The target is the adipocyte-like fatty acid-binding protein from Ostreidae (oysters), possibly a single domain of it.

Target sequence: MYRALSGSQGRTGWGYKGLTDFGWTVLASIRVTMALEEIKNKFEGNWQCVEIENMDPFLEAMGVNVIKRKAAAVLKPNLIITVKDGKMEFVRKLPMKEVRNQFALDEEIEVSEDDHKYKAKVSYSDGKMMIELKAVDGKSKDNVVVREIEGENLIQTATCNGVIAKTIFKKS

Starting minibinder sequence: DDDVEDIEIYDVDYDEDEDVYKLASLVKFKDGDERYMIIKVRVEDNLNGDYVDLVIYGVEELQ

Backbone model:
């Protein structure tokens, strides 16, 4: 490739379009790799939930009944983030139970349980990890989760219909 | 259910045999009635925004 560009002065017949397409493909791959390295450096680890704000109104906006909302307030999972083999793994850890999910960056996947279906995608930009959950079952609610590091804390916000819940995690 | 206004959970236990959390609760109904109940919830293996999903498995009234 570089040898085909050896002459800055009037050489013809080089594969300019081929180099341009290859260059964009390589740049896109490098950007994803750099994003995953940054995510690993900043977010990887075990995170203990130390504060939750506005959870009940957020869950109400999500359509969660009062019994489940109050139960969720006392069942506060910790968060484990791992970056391995080009994927991110998020583990919500409770006593005796774990909820585990895996994502490739910018890849939309379908998550479905009996009555609930979502299309989920994780993106990363400007130090913020965004998780978009688009309901595709006609009854669940769209929501967006954003994670960012502030000092030694992981700040997680969830938004549904303009209602925002905030969770503060400390690295354990 | 639809008749419940609020609950106050005062103890949490995990039942390994049933794979449920048992929530010792004071349940406040919309008509003003209040009852002590054990509410059994199971955690679903699903990502749902900021929180794990919960399914109500059963309830037992305390005497």

All structures and binding outcomes described here are computed predictions, not measurements.

## Round 1: V4I/V43E

In the starting design, the first template, binder loop residue Val4 rests on target Val66 and Ile67, and strand residue Val43 on target Leu94 and Lys97. With V4I/V43E, computed binding goes down sharply, and both edits are dropped. The complex cannot be modelled reliably, so new contacts are unknown. A carboxylate beside Leu94 may be costly, but the effects of the edits cannot be separated.

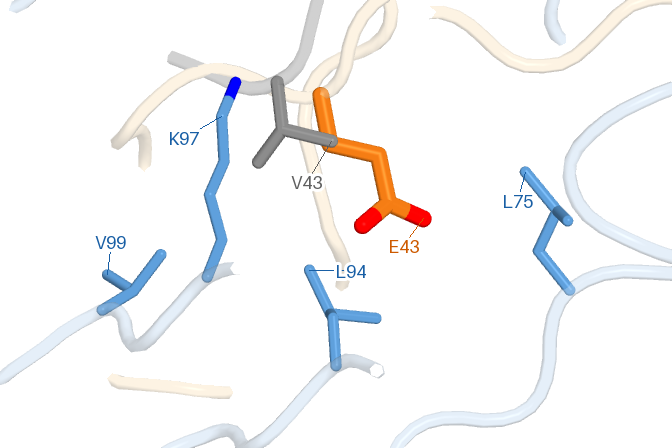
V43E near target Leu94 and Lys97, with the old side chain gray, the new one orange and target residues blue. Each close-up shows one of several predicted models, with close polar atoms joined by dashes; a bond that most other predictions lack is treated as absent in the text.

## Round 2: V52I

V52I enlarges a binder loop residue that touches target Leu94. Computed binding holds steady, and the template keeps valine. Ile52 reaches target Pro77, Arg92 and Val99 as well as Leu94, so the site appears to have room for an extra carbon without rewarding it.

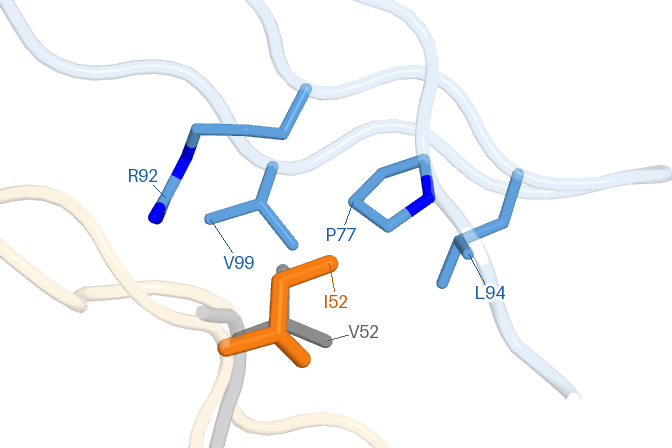
V52I with target Pro77, Arg92, Leu94 and Val99.

## Round 3: Y21F/D53M

Binder Tyr21, on the second strand, lies against target Leu75 and Lys97 and hydrogen-bonds to the backbone of Pro95. Binder Asp53, on the fourth, only grazes target His116. Y21F/D53M sends computed binding down and is not kept. Phe21 touches target Leu75, Leu94 and Lys97 but cannot bond to Pro95, while Met53 finds no stable partner. The missing hydroxyl is a plausible cause, though this pair does not isolate it.

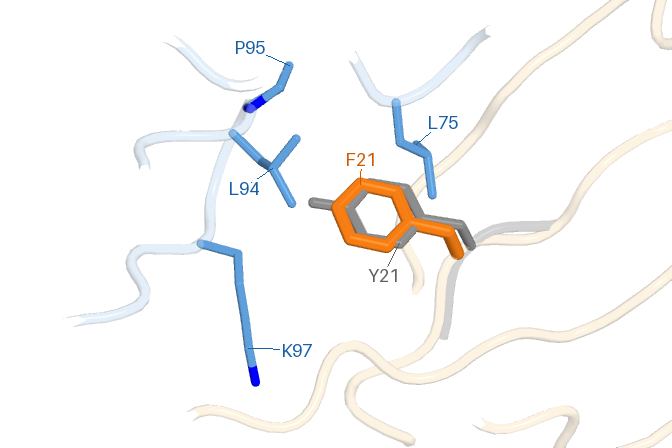
Y21F with target Leu75, Leu94, Pro95 and Lys97.

## Round 4: D50F

Binder loop residue Asp50 hydrogen-bonds to target Gln156 and Thr167. When D50F puts an aromatic ring in its place, computed binding goes up, and this design becomes the template. Phe50 only brushes target Arg92, Val145 and Gln156, while binder Asn48 gains contact with target Leu133. These light contacts do not explain the gain well. The largely nonpolar surroundings may suit a ring better than a charge that must shed its water.

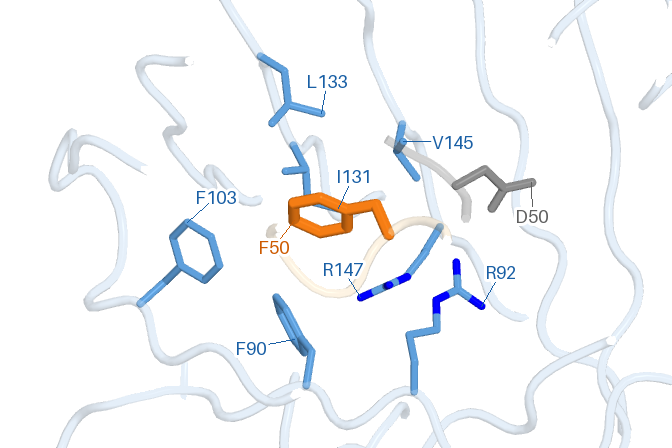
D50F with target Phe90, Arg92, Leu133 and Val145.

## Round 5: Y21F

Y21F, now alone, removes the hydroxyl from the binder tyrosine that contacts target Leu75, Lys97 and the Pro95 backbone. Computed binding goes down, so Tyr21 stays. Phe21 sits on target Leu75 and Leu94, without the Pro95 hydrogen bond or the Lys97 contact. The hydroxyl probably helps seat the ring, and its loss could account for the decline in round 3.

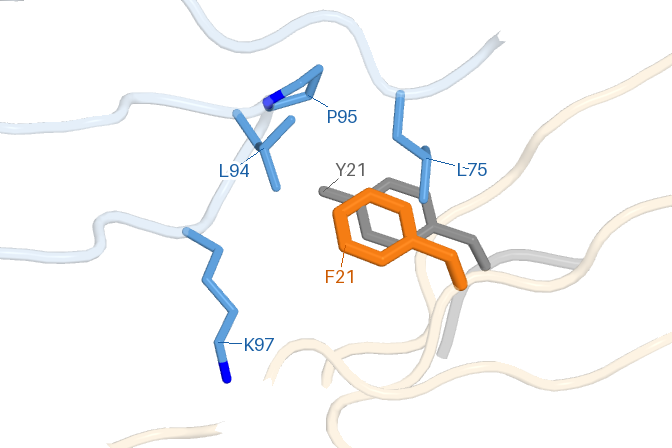
Y21F beside target Leu75, Leu94, Pro95 and Lys97.

## Round 6: E44D

E44D shortens an acidic residue on the binder's third strand that touches target Glu113 and lies near the like charges of Glu113 and Asp114. There is no real change in computed binding, and the template stands. Asp44 is clear of Glu113 but still near Asp114, so some repulsion probably remains.

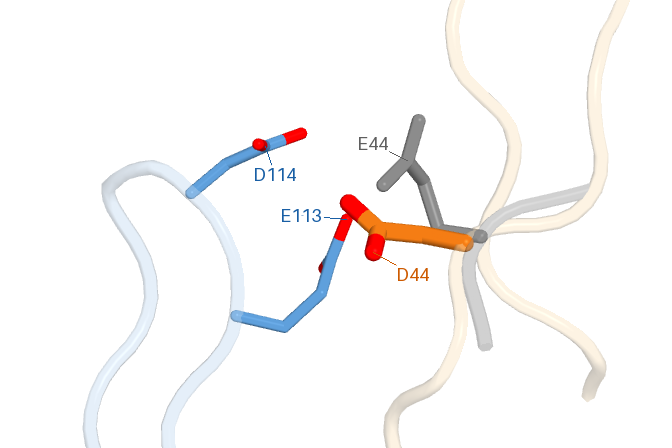
E44D with target Glu113 and Asp114.

## Round 7: N46S

Binder loop residue Asn46 makes only glancing contact with target Val99, Asn101 and Glu113. After N46S, computed binding goes down, and asparagine is retained. Ser46 skims the same target residues plus Arg92, which leaves the loss unexplained. Asparagine may favor a loop conformation that serine supports less well.

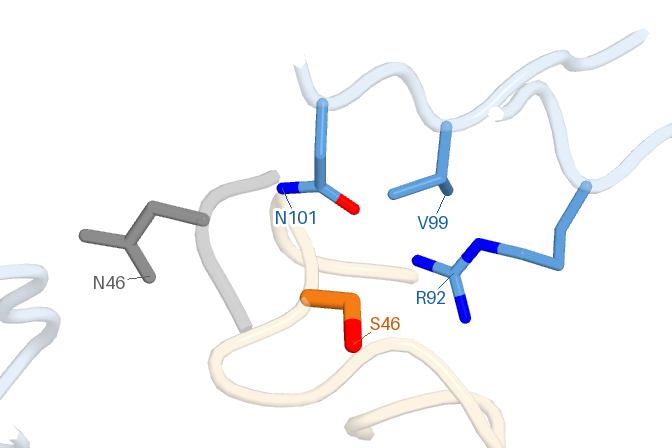
N46S with target Arg92, Val99 and Asn101, the old binder superposed on the new pose.

## Round 8: L47Q

L47Q places an amide at a binder loop position where leucine scarcely reaches target Asn101 and Glu113. Computed binding goes up, and Gln47 joins Phe50 in the template. The glutamine lies against target Arg100 and hydrogen-bonds to it. The backbone of binder Val43 now bonds to target Lys97, and binder Asp45 touches Lys97 and bonds to the target Glu98 backbone. A long polar side chain seems to help align the loop along this target strand, outweighing lost contacts with target Leu94 and Leu133.

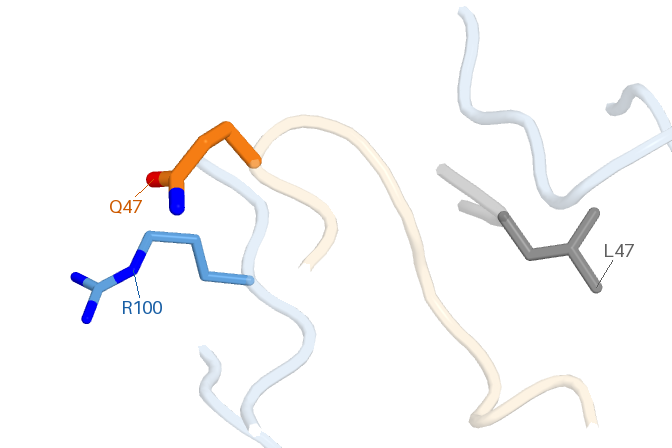
L47Q with target Arg100, the old binder superposed on the new pose.

## Round 9: Q47S

Q47S shortens the binder glutamine that bonds to target Arg100. The result is a steep fall in computed binding, and the edit is discarded. Ser47 barely reaches target Asn101, the binder shifts, and its Val43 and Asp45 lose their links to target Lys97 and Glu98. Taken with the leucine result, this suggests that position 47 needs both length and polarity.

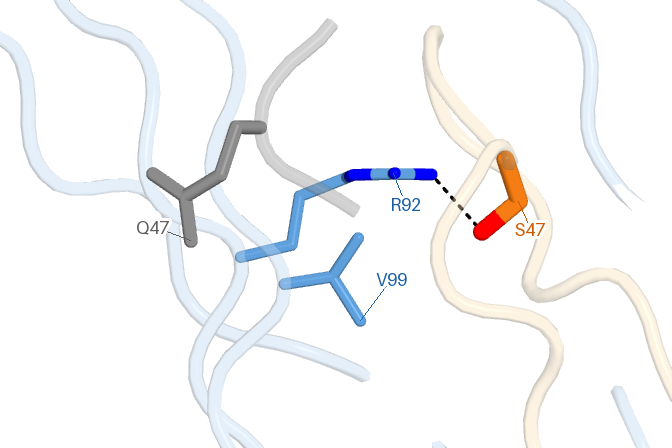
Q47S with target Arg92 and Val99, the old binder superposed on the new pose.

## Round 10: I9M

On the binder's first strand, Ile9 sits against target helix residues Lys70, Ala71 and Val74. I9M takes computed binding far down, and the template is unchanged. Met9 touches the same residues, so local contacts do not explain the loss, although the distant links to target Lys97 and Glu98 disappear. Branched isoleucine may brace the strand better than flexible methionine.

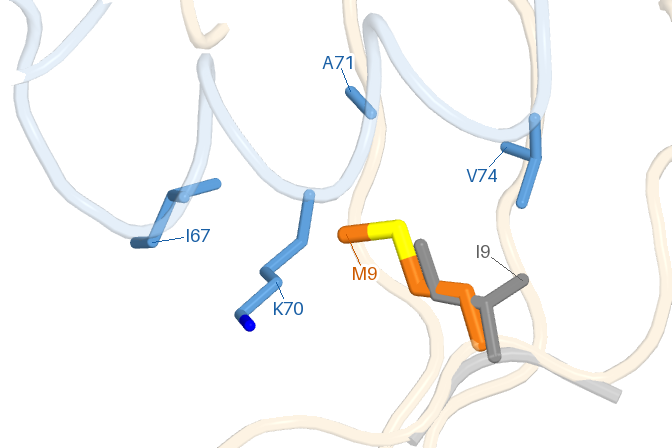
I9M with target Ile67, Lys70, Ala71 and Val74.

## Round 11: E5L

Binder Glu5, on the first strand, has only marginal contact with target Val66. E5L leaves computed binding about level and is not carried forward. Leu5 is just as peripheral, so its nonpolar surface probably has little to bury against.

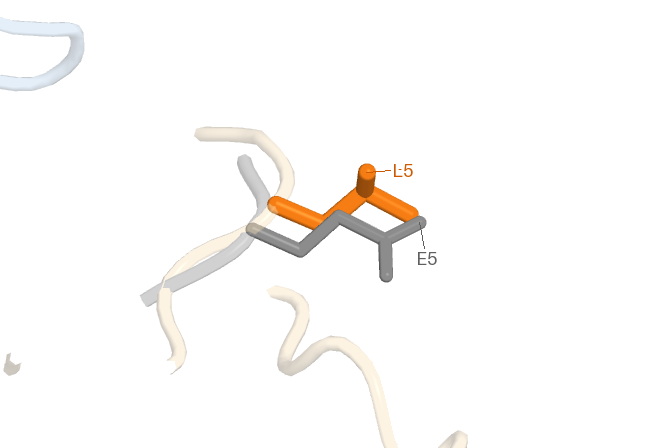
E5L, with no target residue close enough to be drawn.

## Round 12: N48I/F50D

In the current template, binder Asn48 hydrogen-bonds to the backbones of target Arg100, Glu110 and Ser112. Binder Phe50 now nestles among target Val111, Ile131, Leu133 and Val145, with its backbone bonded to Arg92 and Glu113. Under N48I/F50D, computed binding drops heavily, and neither edit is kept. The binder moves, leaving Ile48 grazing target Leu133 and Asp50 against target Gln156. Losing the ring likely hurts, in line with round 4, but the lost Asn48 bonds may matter too.

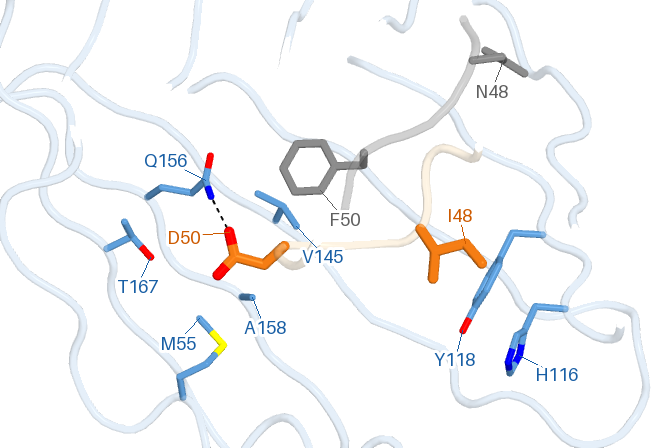
N48I/F50D with target Val145, Gln156 and Thr167, the old binder superposed on the new pose.

## Round 13: G49Y

G49Y adds a large ring to the binder loop where Gly49 bonds through its backbone to target Arg100 and Asn101. Computed binding goes down by a wide margin, so the template keeps glycine. Tyr49 contacts target Phe90, Asn101, Phe103, Ile131 and Leu133, but the binder shifts and loses its links to target Lys97 and Glu98. The rigid, polar-tipped ring may fit this mostly nonpolar pocket too poorly to repay the rearrangement.

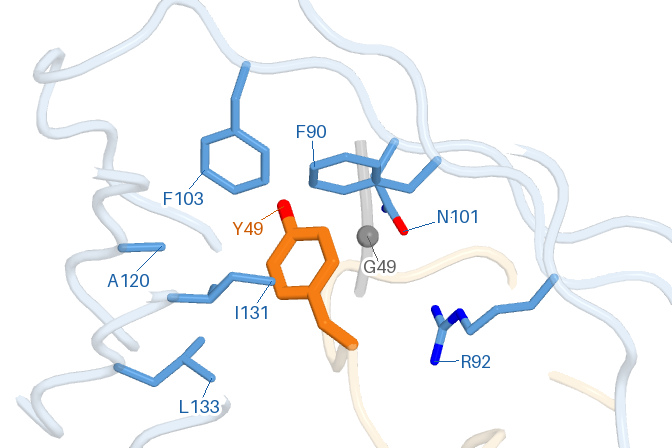
G49Y with target Phe90, Phe103, Ile131 and Leu133, the old binder superposed on the new pose.

## Round 14: F50M

F50M puts a flexible chain in place of the binder ring lodged among target Val111, Ile131, Leu133 and Val145. A large drop in computed binding follows, and Phe50 remains. Met50 retains Ile131, Val145 and the backbone bond to target Arg92, but loses Val111, Leu133 and the bond to target Glu113. Being nonpolar is apparently not enough, and the ring's breadth probably matters.

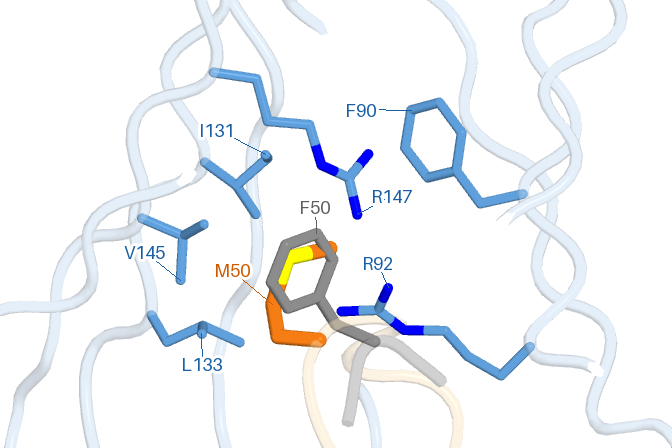
F50M with target Arg92, Ile131, Leu133 and Val145, the old binder superposed on the new pose.

## Round 15: D45E

Binder Asp45, on the third strand, touches target Lys97 and bonds to the Glu98 backbone. Lengthening it with D45E drives computed binding down sharply, and the edit is set aside. Glu45 lies on target Val99 instead, the binder shifts, and binder Val43 and Asn46 lose their backbone bonds to target Lys97 and Glu98. The extra carbon may make the side chain too long for this spot.

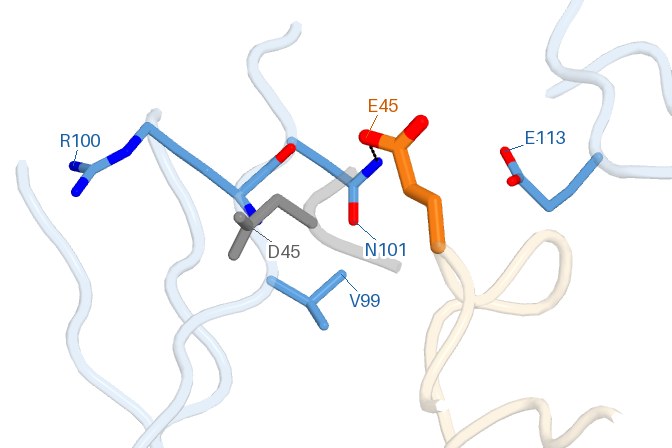
D45E with target Val99, Arg100 and Glu113, the old binder superposed on the new pose.

## Round 16: Y21E

Y21E substitutes an acid for the binder ring that, in this template, spans target Leu75, Leu94 and Lys97. Computed binding goes down steeply, and tyrosine stays. Glu21 touches only Leu75, and binder Asp45 and Asn46 lose their bonds to target Glu98. A carboxylate probably covers the leucines poorly, and with phenylalanine also disfavored, both ring and hydroxyl appear useful.

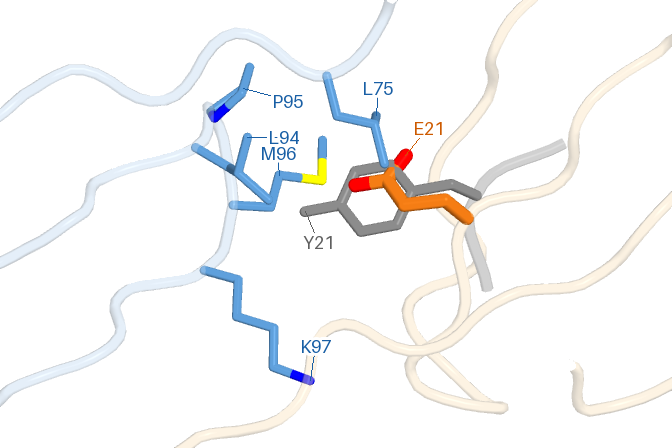
Y21E with target Leu75, Leu94 and Lys97.

## Round 17: F50L/D53N

Binder Phe50 contacts target Val111, Ile131, Leu133 and Val145, while binder Asp53 touches target Glu113 and lies near the like charge of Asp114. With F50L/D53N, computed binding ends far lower, and the template stands. Asn53 stays on Glu113 without the repulsion, but Leu50 loses Val111 and the backbone bond to Glu113. The resemblance to F50M points to the missing ring, although neither edit is isolated.

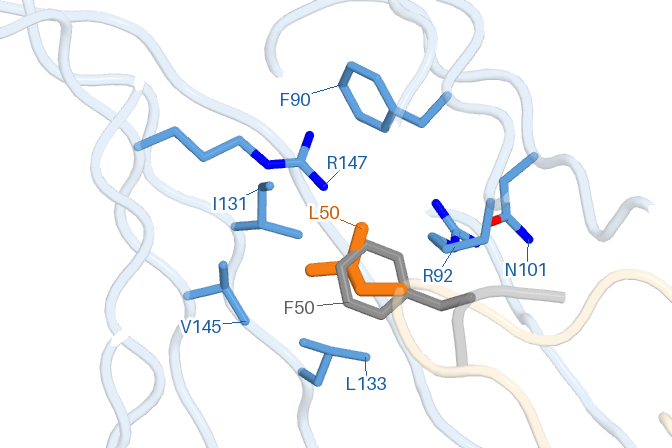
F50L with target Arg92, Ile131, Leu133 and Val145.

## Round 18: D45N/G49M

D45N/G49M neutralizes the binder aspartate that contacts target Lys97 and Glu98, and adds a side chain to the binder glycine bonded to target Arg100 and Asn101. Computed binding goes up, and both edits enter the template. The binder shifts, with Asn45 only brushing target Glu113 and Met49 settling among target Asn101, Phe103, Ile131, Leu133 and Val145. Binder Phe50 now occupies a neighboring site that includes target Phe58, Ala158 and Thr167. Flexible methionine may fit where tyrosine fared poorly, but the gain can be assigned only to the pair.

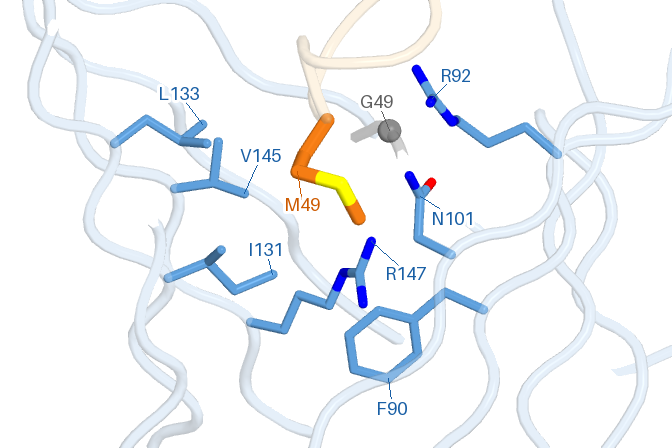
G49M with target Asn101, Ile131, Leu133 and Val145, the old binder superposed on the new pose.

## Final design

The best design overall is that of round 18, carrying D45N/L47Q/G49M/D50F. Its computed binding is far above that of the starting design, and its interface is predicted with confidence.

Final sequence: DDDVEDIEIYDVDYDEDEDVYKLASLVKFKDGDERYMIIKVRVENNQNMFYVDLVIYGVEELQ

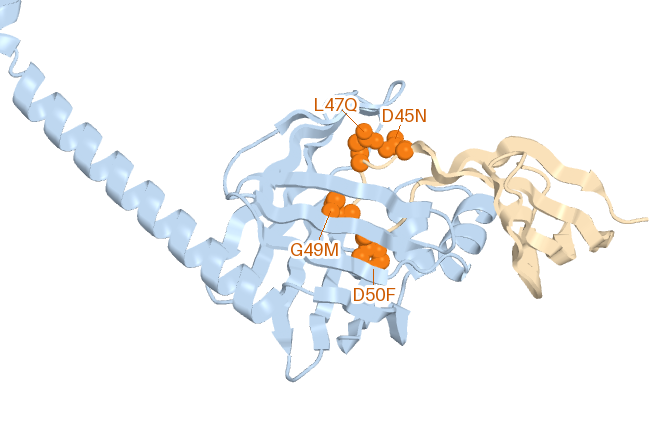
The final complex, with the target pale blue, the binder pale orange and side chains that differ from the start as orange spheres.

## What the target wants

The predictions favor a binder loop that fills the target's nonpolar pocket. They prefer phenylalanine at binder position 50 and, together with Asn45, flexible methionine at 49 against target Phe103, Ile131, Leu133 and Val145. Asparagine is preferred to serine at 46, and long, polar glutamine does best at 47, although in the final pose it rests on target Val111, Ser112 and Tyr118 rather than Arg100. Backbone hydrogen bonds from binder Asn46, Asn48 and Tyr51 to target Arg92 appear to secure the loop.

Outside the pocket, the predictions favor branched Ile9 against the target helix at Lys70 and Val74, and Tyr21 covering target Leu75, Leu94 and Lys97 while bonding to the Pro95 backbone. Binder Val4, Ile7, Ile39 and Ile56 gather around target Ile67, and binder Asp6 and Asp19 form salt bridges with target Lys70 and Lys97, though none of these was tested alone.

The predictions argue against a smaller or charged residue at binder position 50, tyrosine at 49, serine at 46 or 47, glutamate at 45, methionine at 9 and the replacements tried for Tyr21. The edits at 5, 44 and 52 make little difference, and added contacts alone do not reliably raise computed binding.